# A minibinder against a Curtobacterium DUF222 protein

The binder covers a largely helical surface of a DUF222 domain-containing protein from an unclassified Curtobacterium. This surface combines a cluster of acidic side chains with a stretch of leucine, alanine and glycine, flanked by arginines. Every structure and binding outcome here comes from computation, and none has been measured.

Target sequence, possibly one domain of the protein: MTDANDTRRPEQDAAKLGLVVVGEAAALQSGDEAAMDASEANIRETVDELVDVPLTDRQEEVMERLAQAGGTLTAGLSGALAARTGTSVDDVLEGAARSIVWQERLTEEREDAGPSDIGRQDDQDGQQPA

Starting minibinder, 77 residues: RRRRRRRRRRRRSRAERRRFREMRRALFKLLREALTSDAPNTEDFVYRAREVARKYGGPDDARLALAFVLLVMVLFD

Co-folded model of the target and the binder:
Amino acid sequence: MTDANDTRRPEQDAAKLGLVVVGEAAALQSGDEAAMDASEANIRETVDELVDVPLTDRQEEVMERLAQAGGTLTAGLSGALAARTGTSVDDVLEGAARSIVWQERLTEEREDAGPSDIGRQDDQDGQQPA
Amino acid sequence: RRRRRRRRRRRRSRAERRRFREMRRALFKLLREALTSDAPNTEDFVYRAREVARKYGGPDDARLALAFVLLVMVLFD
């Protein structure tokens, strides 16, 4: 039997990681070295925040590289989606960020809500141009 | 606030970080091209992505590029 009181909110941690990955994709798309430096710092800070125990240097490196790999994939997918739909990459990435935030809220609401009234993903407006 | 970890975390040289950044740029552009192509060719994408990883990588970087390629192959299906 595990901790009955271990009600950590992994969805909040997952949302933070997802937003960091979207930020890395935005930095890659920009081609701006300062944006890449800021994103590397943000990844390190987020790993430090989410992992409350000391990690070895290799463990930290692996986590940072996973976030960077995710950002690379997101950059390519978002660029392709923008091209196919005639939208901007910035709008695609902003929509991805909104979807991450929305998914975290849906998970929190499910803790209290009945099973049948979960939203039907009406928040796909993340693809809408401003 | 405990910020005593900063020296342990900077083990990568600047040249290694720059090469890895350049590899990631090349990979995301290859992916964008493959996904917007009228005639997508998974084998050509895999071949080119492995060449990018070979050009830029030590073993850990090449392994990351290969994992990236495998994830993308799922998306082509």

The binder meets the target mainly through helices 2 and 4. Each variant is compared with the working design, the best so far, and a change is carried forward only where stated.

## 1. Position 35

Aspartate in place of the binder's Leu35 is predicted to be deleterious. The leucine, in helix 2, rests against target Leu77 and Ala80 and forms a backbone hydrogen bond to Arg84. The variant cannot be placed reliably on the target, plausibly because a carboxylate is costly to bury against nonpolar side chains.

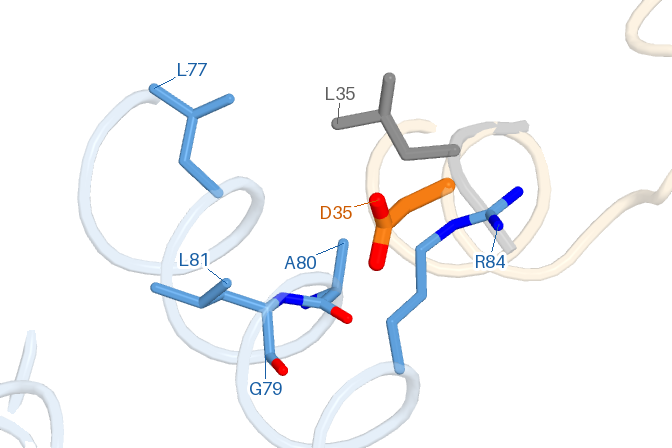
Aspartate in place of Leu35, overlaid on the earlier pose near target Leu77, Ala80 and Arg84, with the old side chain gray, the new one orange and target residues blue. Throughout, dashed lines are the polar contacts of just the one model drawn; some don't hold up in repeat predictions, and the text doesn't count them.

## 2. Position 5

With tyrosine in place of Arg5, the binder scores about level with the working design. Neither side chain at this helix 1 position holds a steady target contact. Binder Arg9 newly touches target Asp57, without evident benefit.

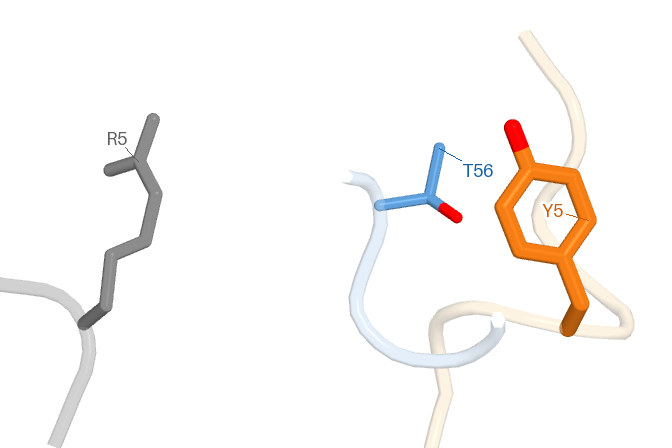
Tyrosine in place of Arg5 near target Thr56, with the old binder overlaid on the new pose.

## 3. Position 37

Glutamine in place of the binder's Ser37 is predicted to be neutral. The loop serine only grazes target Arg84, and glutamine makes no lasting contact, so little appears to be at stake.

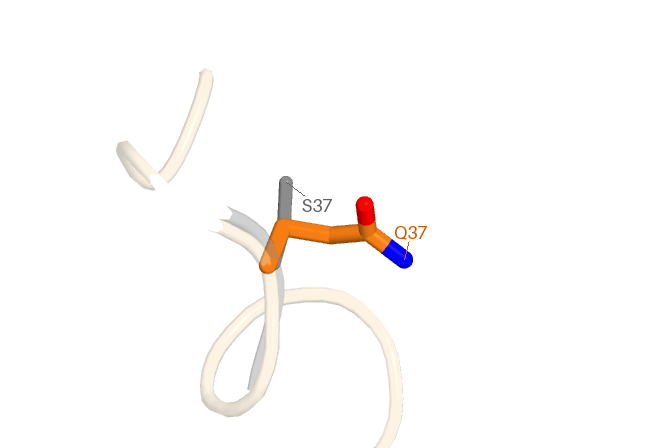
Glutamine in place of Ser37, with no target residue close enough to draw.

## 4. Position 3

Lysine in place of the binder's Arg3 is expected to leave affinity essentially unchanged. The change preserves the positive charge in helix 1, and neither residue engages the target consistently.

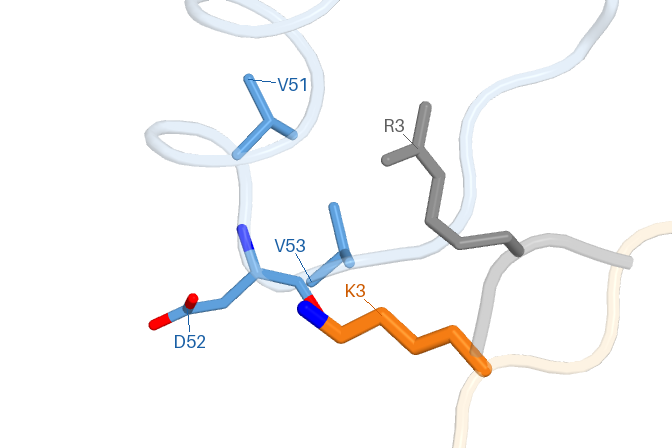
Lysine in place of Arg3 near target Val51, Asp52 and Val53, with the old binder overlaid on the new pose.

## 5. Position 36

Valine in place of the binder's Thr36 comes out about even in the prediction. Both of these similarly sized helix 2 residues touch target Ala80. Exchanging a hydroxyl for a methyl group adds no reach, which may explain the tie.

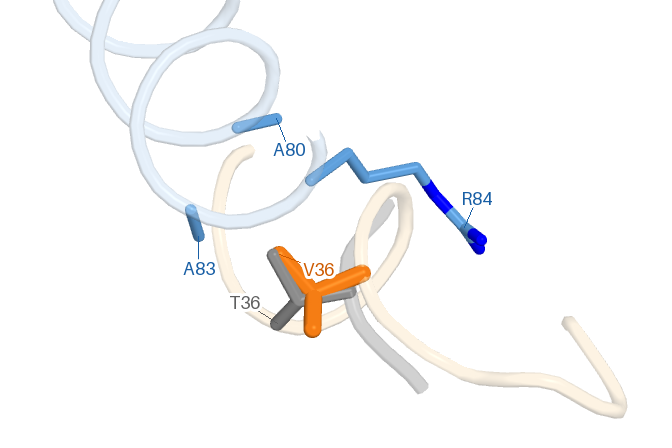
Valine in place of Thr36 beside target Ala80, Ala83 and Arg84.

## 6. Position 1

A variant with valine in place of Arg1 scores much the same as the working design. The binder's first residue has no stable target contact in either form, and its charge seems dispensable.

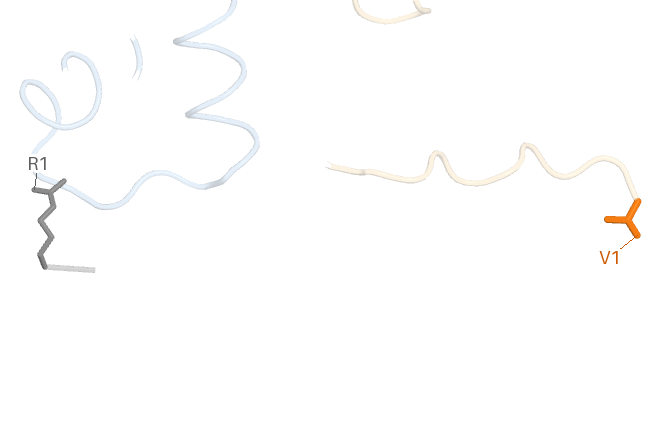
Valine in place of Arg1, with the old binder overlaid on the new pose and no target residue close enough to draw.

## 7. Position 21

With glycine in place of Arg21, the variant is expected to be a far weaker binder. From helix 2, the arginine forms salt bridges with target Glu33, Asp37 and Glu40 and lies against Met36. No dependable pose emerges for the variant. Glycine removes the side chain that complements this acidic cluster and may also destabilize the helix.

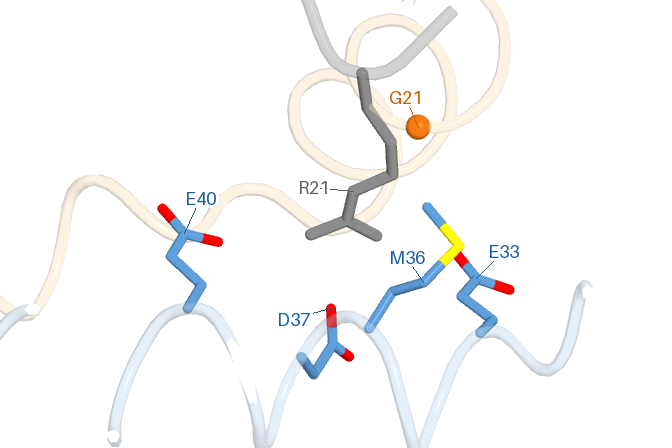
Glycine in place of Arg21, with target Glu33, Met36, Asp37 and Glu40.

## 8. Position 75

Methionine in place of the binder's Leu75 is predicted to be neutral. In helix 4, leucine only brushes target Leu73 and Leu77, whereas methionine settles against both. The added contact may be offset by the cost of ordering a more flexible side chain.

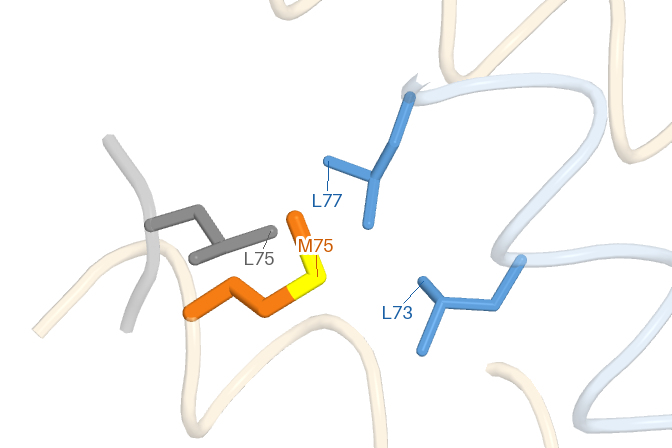
Methionine in place of Leu75 beside target Leu73 and Leu77.

## 9. Position 36

Leucine in place of the binder's Thr36 is expected to enhance affinity. Threonine reaches only target Ala80, while leucine also meets Ala83 and Arg84. Since valine made no difference, the gain probably reflects longer reach more than nonpolar character alone. Leu36 enters the working design.

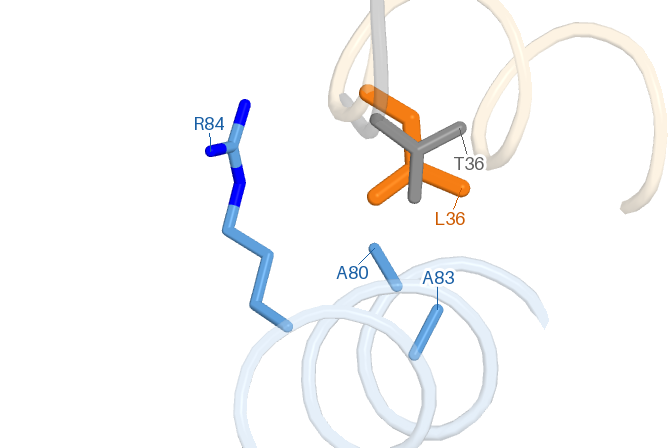
Leucine in place of Thr36 beside target Ala80, Ala83 and Arg84.

## 10. Position 5

Alanine in place of the binder's Arg5 neither gains nor loses ground in the prediction. Arginine has no steady partner, and alanine only skims target Asp48. Elsewhere, the salt bridge to target Arg65 passes from binder Asp61 to Asp60. Like tyrosine, alanine suggests that this position is tolerant.

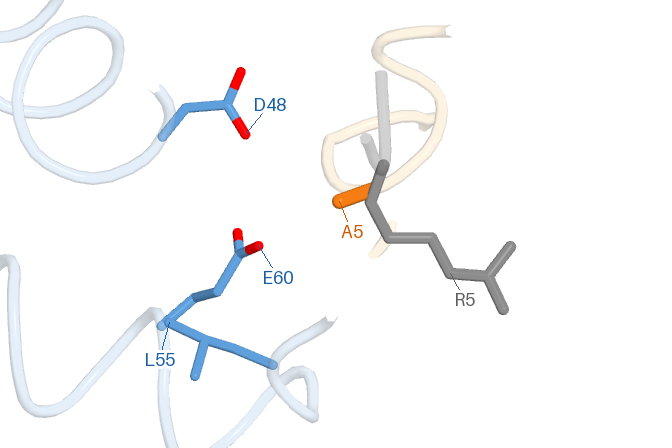
Alanine in place of Arg5 near target Asp48, Leu55 and Glu60.

## 11. Position 32

The variant carrying glutamine in place of Arg32 scores on a par with the working design. Both helix 2 residues lie against target Gly79 and Ala80. The arginine makes no salt bridge, so a long neutral side chain seems to serve equally well in this setting.

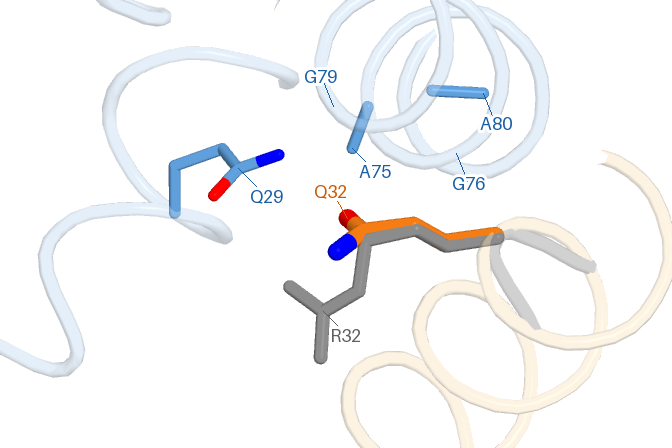
Glutamine in place of Arg32, with target residues including Gly79 and Ala80.

## 12. Position 21

Lysine in place of the binder's Arg21 is expected to reduce affinity. Lysine keeps the contact with target Met36 and the salt bridge to Asp37, but loses the bridges to Glu33 and Glu40. Binder Arg25 gains contact with target Met36 and a hydrogen bond to the Leu28 backbone, which fail to compensate. Arginine's broad guanidinium group probably spans the acidic cluster better than a compact ammonium group can.

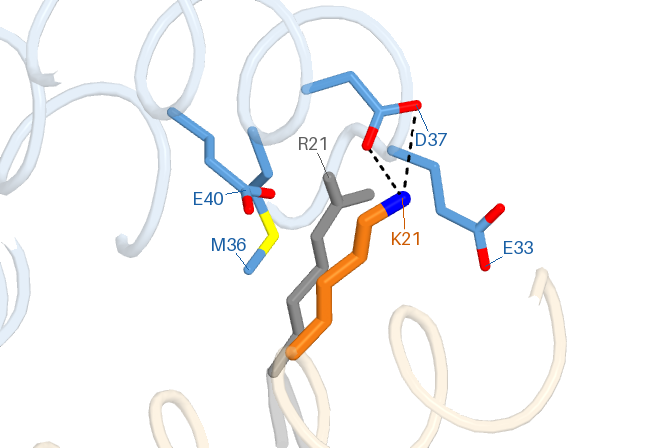
Lysine in place of Arg21, with target Glu33, Met36, Asp37 and Glu40.

## 13. Position 28

Aspartate in place of the binder's Phe28 is predicted to be strongly deleterious. The ring projects from helix 2 onto target Leu28, Gln29, Thr72, Ala75 and Gly76, and the variant has no reliable bound arrangement. A short, charged side chain presumably leaves this uncharged patch unfilled and pays a penalty for shedding water.

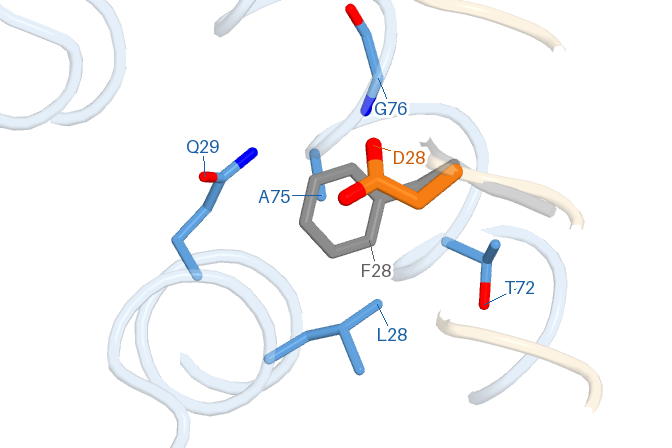
Aspartate in place of Phe28, with target Leu28, Gln29, Thr72, Ala75 and Gly76.

## 14. Position 24

With leucine in place of Arg24, the binder comes out behind in the prediction. This helix 2 arginine pairs with target Glu24 and touches Gln68, whereas leucine contacts only target Leu28. Binder Arg17 also loses its bridge to target Asp37, while binder Arg63 is no longer near the like-charged target Arg58. The lost charge pairs likely outweigh the new nonpolar contact.

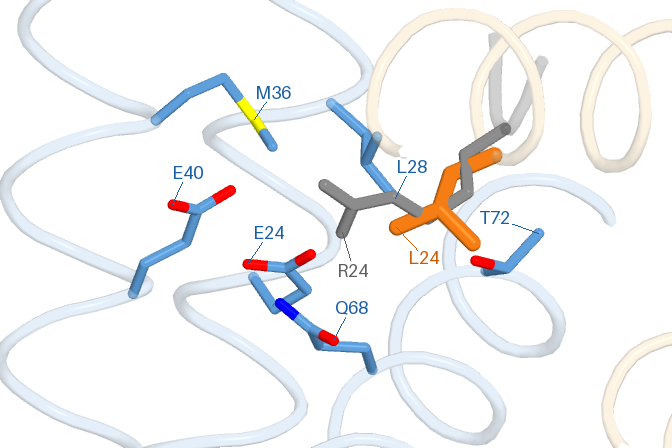
Leucine in place of Arg24, with target residues including Glu24, Leu28 and Gln68.

## 15. Position 25

Tyrosine in place of the binder's Arg25 scores below the working design. Arginine, in helix 2, touches target Gly31; tyrosine keeps that contact and adds Leu28. Binder Arg24 gains a bridge to target Glu40 and binder Phe68 reaches Ala69, but binder Arg17 loses Asp37 and binder Phe28 loses Gly76. These mixed shifts give no clear cause, although removing positive charge near the acidic cluster may contribute.

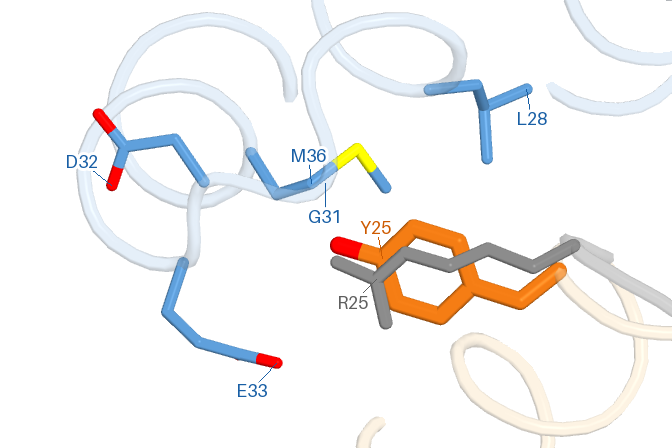
Tyrosine in place of Arg25, with target residues including Leu28, Gly31 and Glu33.

## 16. Position 64

Phenylalanine in place of Leu64 is expected to make a much stronger binder. From helix 4, leucine touches only target Ala69, while the ring also covers Arg65 and Gln68. Elsewhere, binder Leu75 gains contact with target Leu73, and binder Arg63 no longer sits near target Arg58. Binder Phe20 loses target Gln68, and binder Asp61 its bridge to Arg65. The broader packing against the target helix probably outweighs these losses, and Phe64 joins the working design.

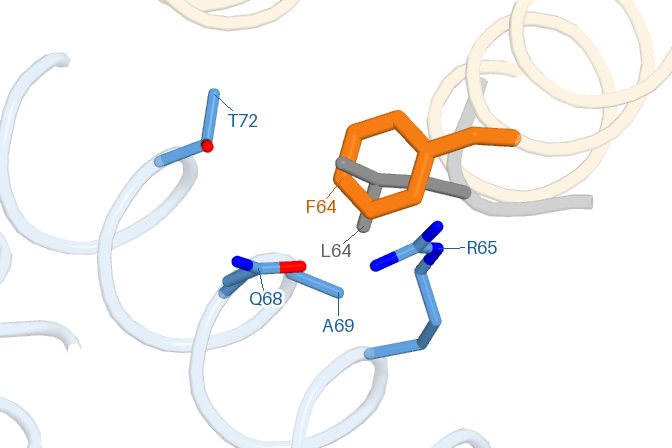
Phenylalanine in place of Leu64 beside target Arg65, Gln68, Ala69 and Thr72.

## 17. Position 60

Glutamate in place of the binder's Asp60 is predicted to be beneficial. The helix 4 aspartate has no steady target contact, and glutamate comes near the like-charged target Glu61, so the contacts do not explain the gain. Glutamate's greater helix propensity is one possible reason. The working design takes on Glu60.

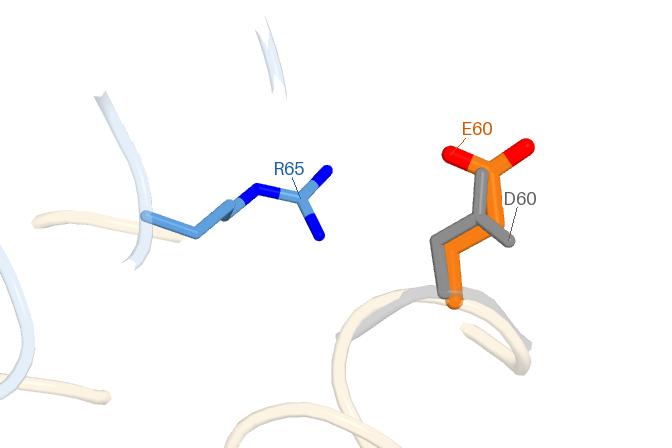
Glutamate in place of Asp60 near target Arg65.

## 18. Position 32

Glutamine in place of the binder's Arg32, now alongside Phe64 and Glu60, is expected to reduce affinity. Both side chains again rest on target Gly79 and Ala80, leaving the drop unexplained. The same change was neutral earlier, so its effect may depend on the rest of the design. Arg32 stays.

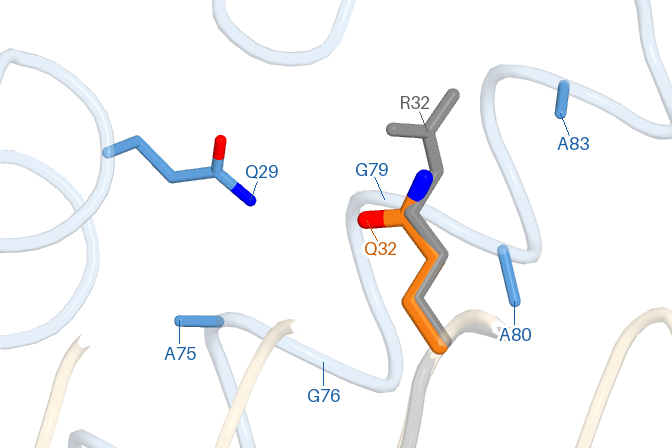
Glutamine in place of Arg32, with target residues including Gly79, Ala80 and Ala83.

## The final design

The best design carries leucine in place of Thr36, glutamate in place of Asp60 and phenylalanine in place of Leu64. It scores far above the starting design, and its interface is predicted with confidence.

Final sequence: RRRRRRRRRRRRSRAERRRFREMRRALFKLLREALLSDAPNTEDFVYRAREVARKYGGPEDARFALAFVLLVMVLFD

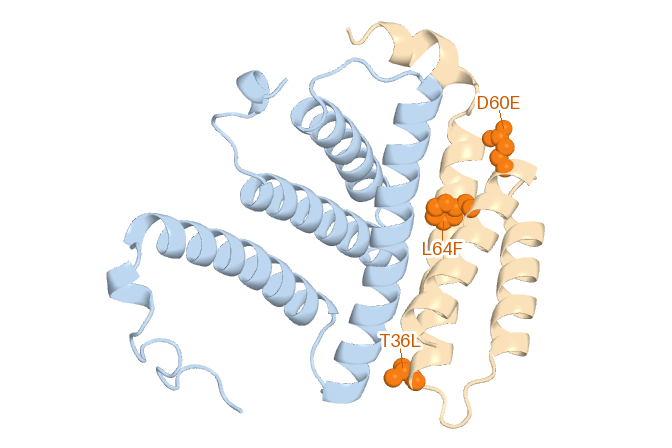
The whole final complex, with the target pale blue, the binder pale orange and the side chains that differ from the start as orange spheres.

## What this target wants from a binder

Opposite the target's acidic residues, the predictions favor arginine: at binder position 21 for Glu33, Asp37 and Glu40, at 24 for Glu24, and at 25, which pairs with Glu33 in the final model. Binder Arg17 supports this network but was not varied.

Along the target helix from Arg65 to Arg84, they favor large nonpolar side chains. Binder Phe28 covers the patch around Thr72 and Gly76, Leu35 and Leu36 flank Ala80, and Phe64 spans Arg65 to Ala69. Binder Phe20, Leu31, Phe68 and Leu71 add untested packing. Glutamate at binder position 60 and, in the final context, arginine at 32 are also preferred, for unclear reasons.

Binder positions 1, 3, 5, 37 and 75 tolerate the changes tried, with no predicted gain. The predictions argue against aspartate at 28 or 35, against giving up the arginines at 21, 24 or 25, even for lysine at 21, and against assuming that a neutral change stays neutral as the design evolves.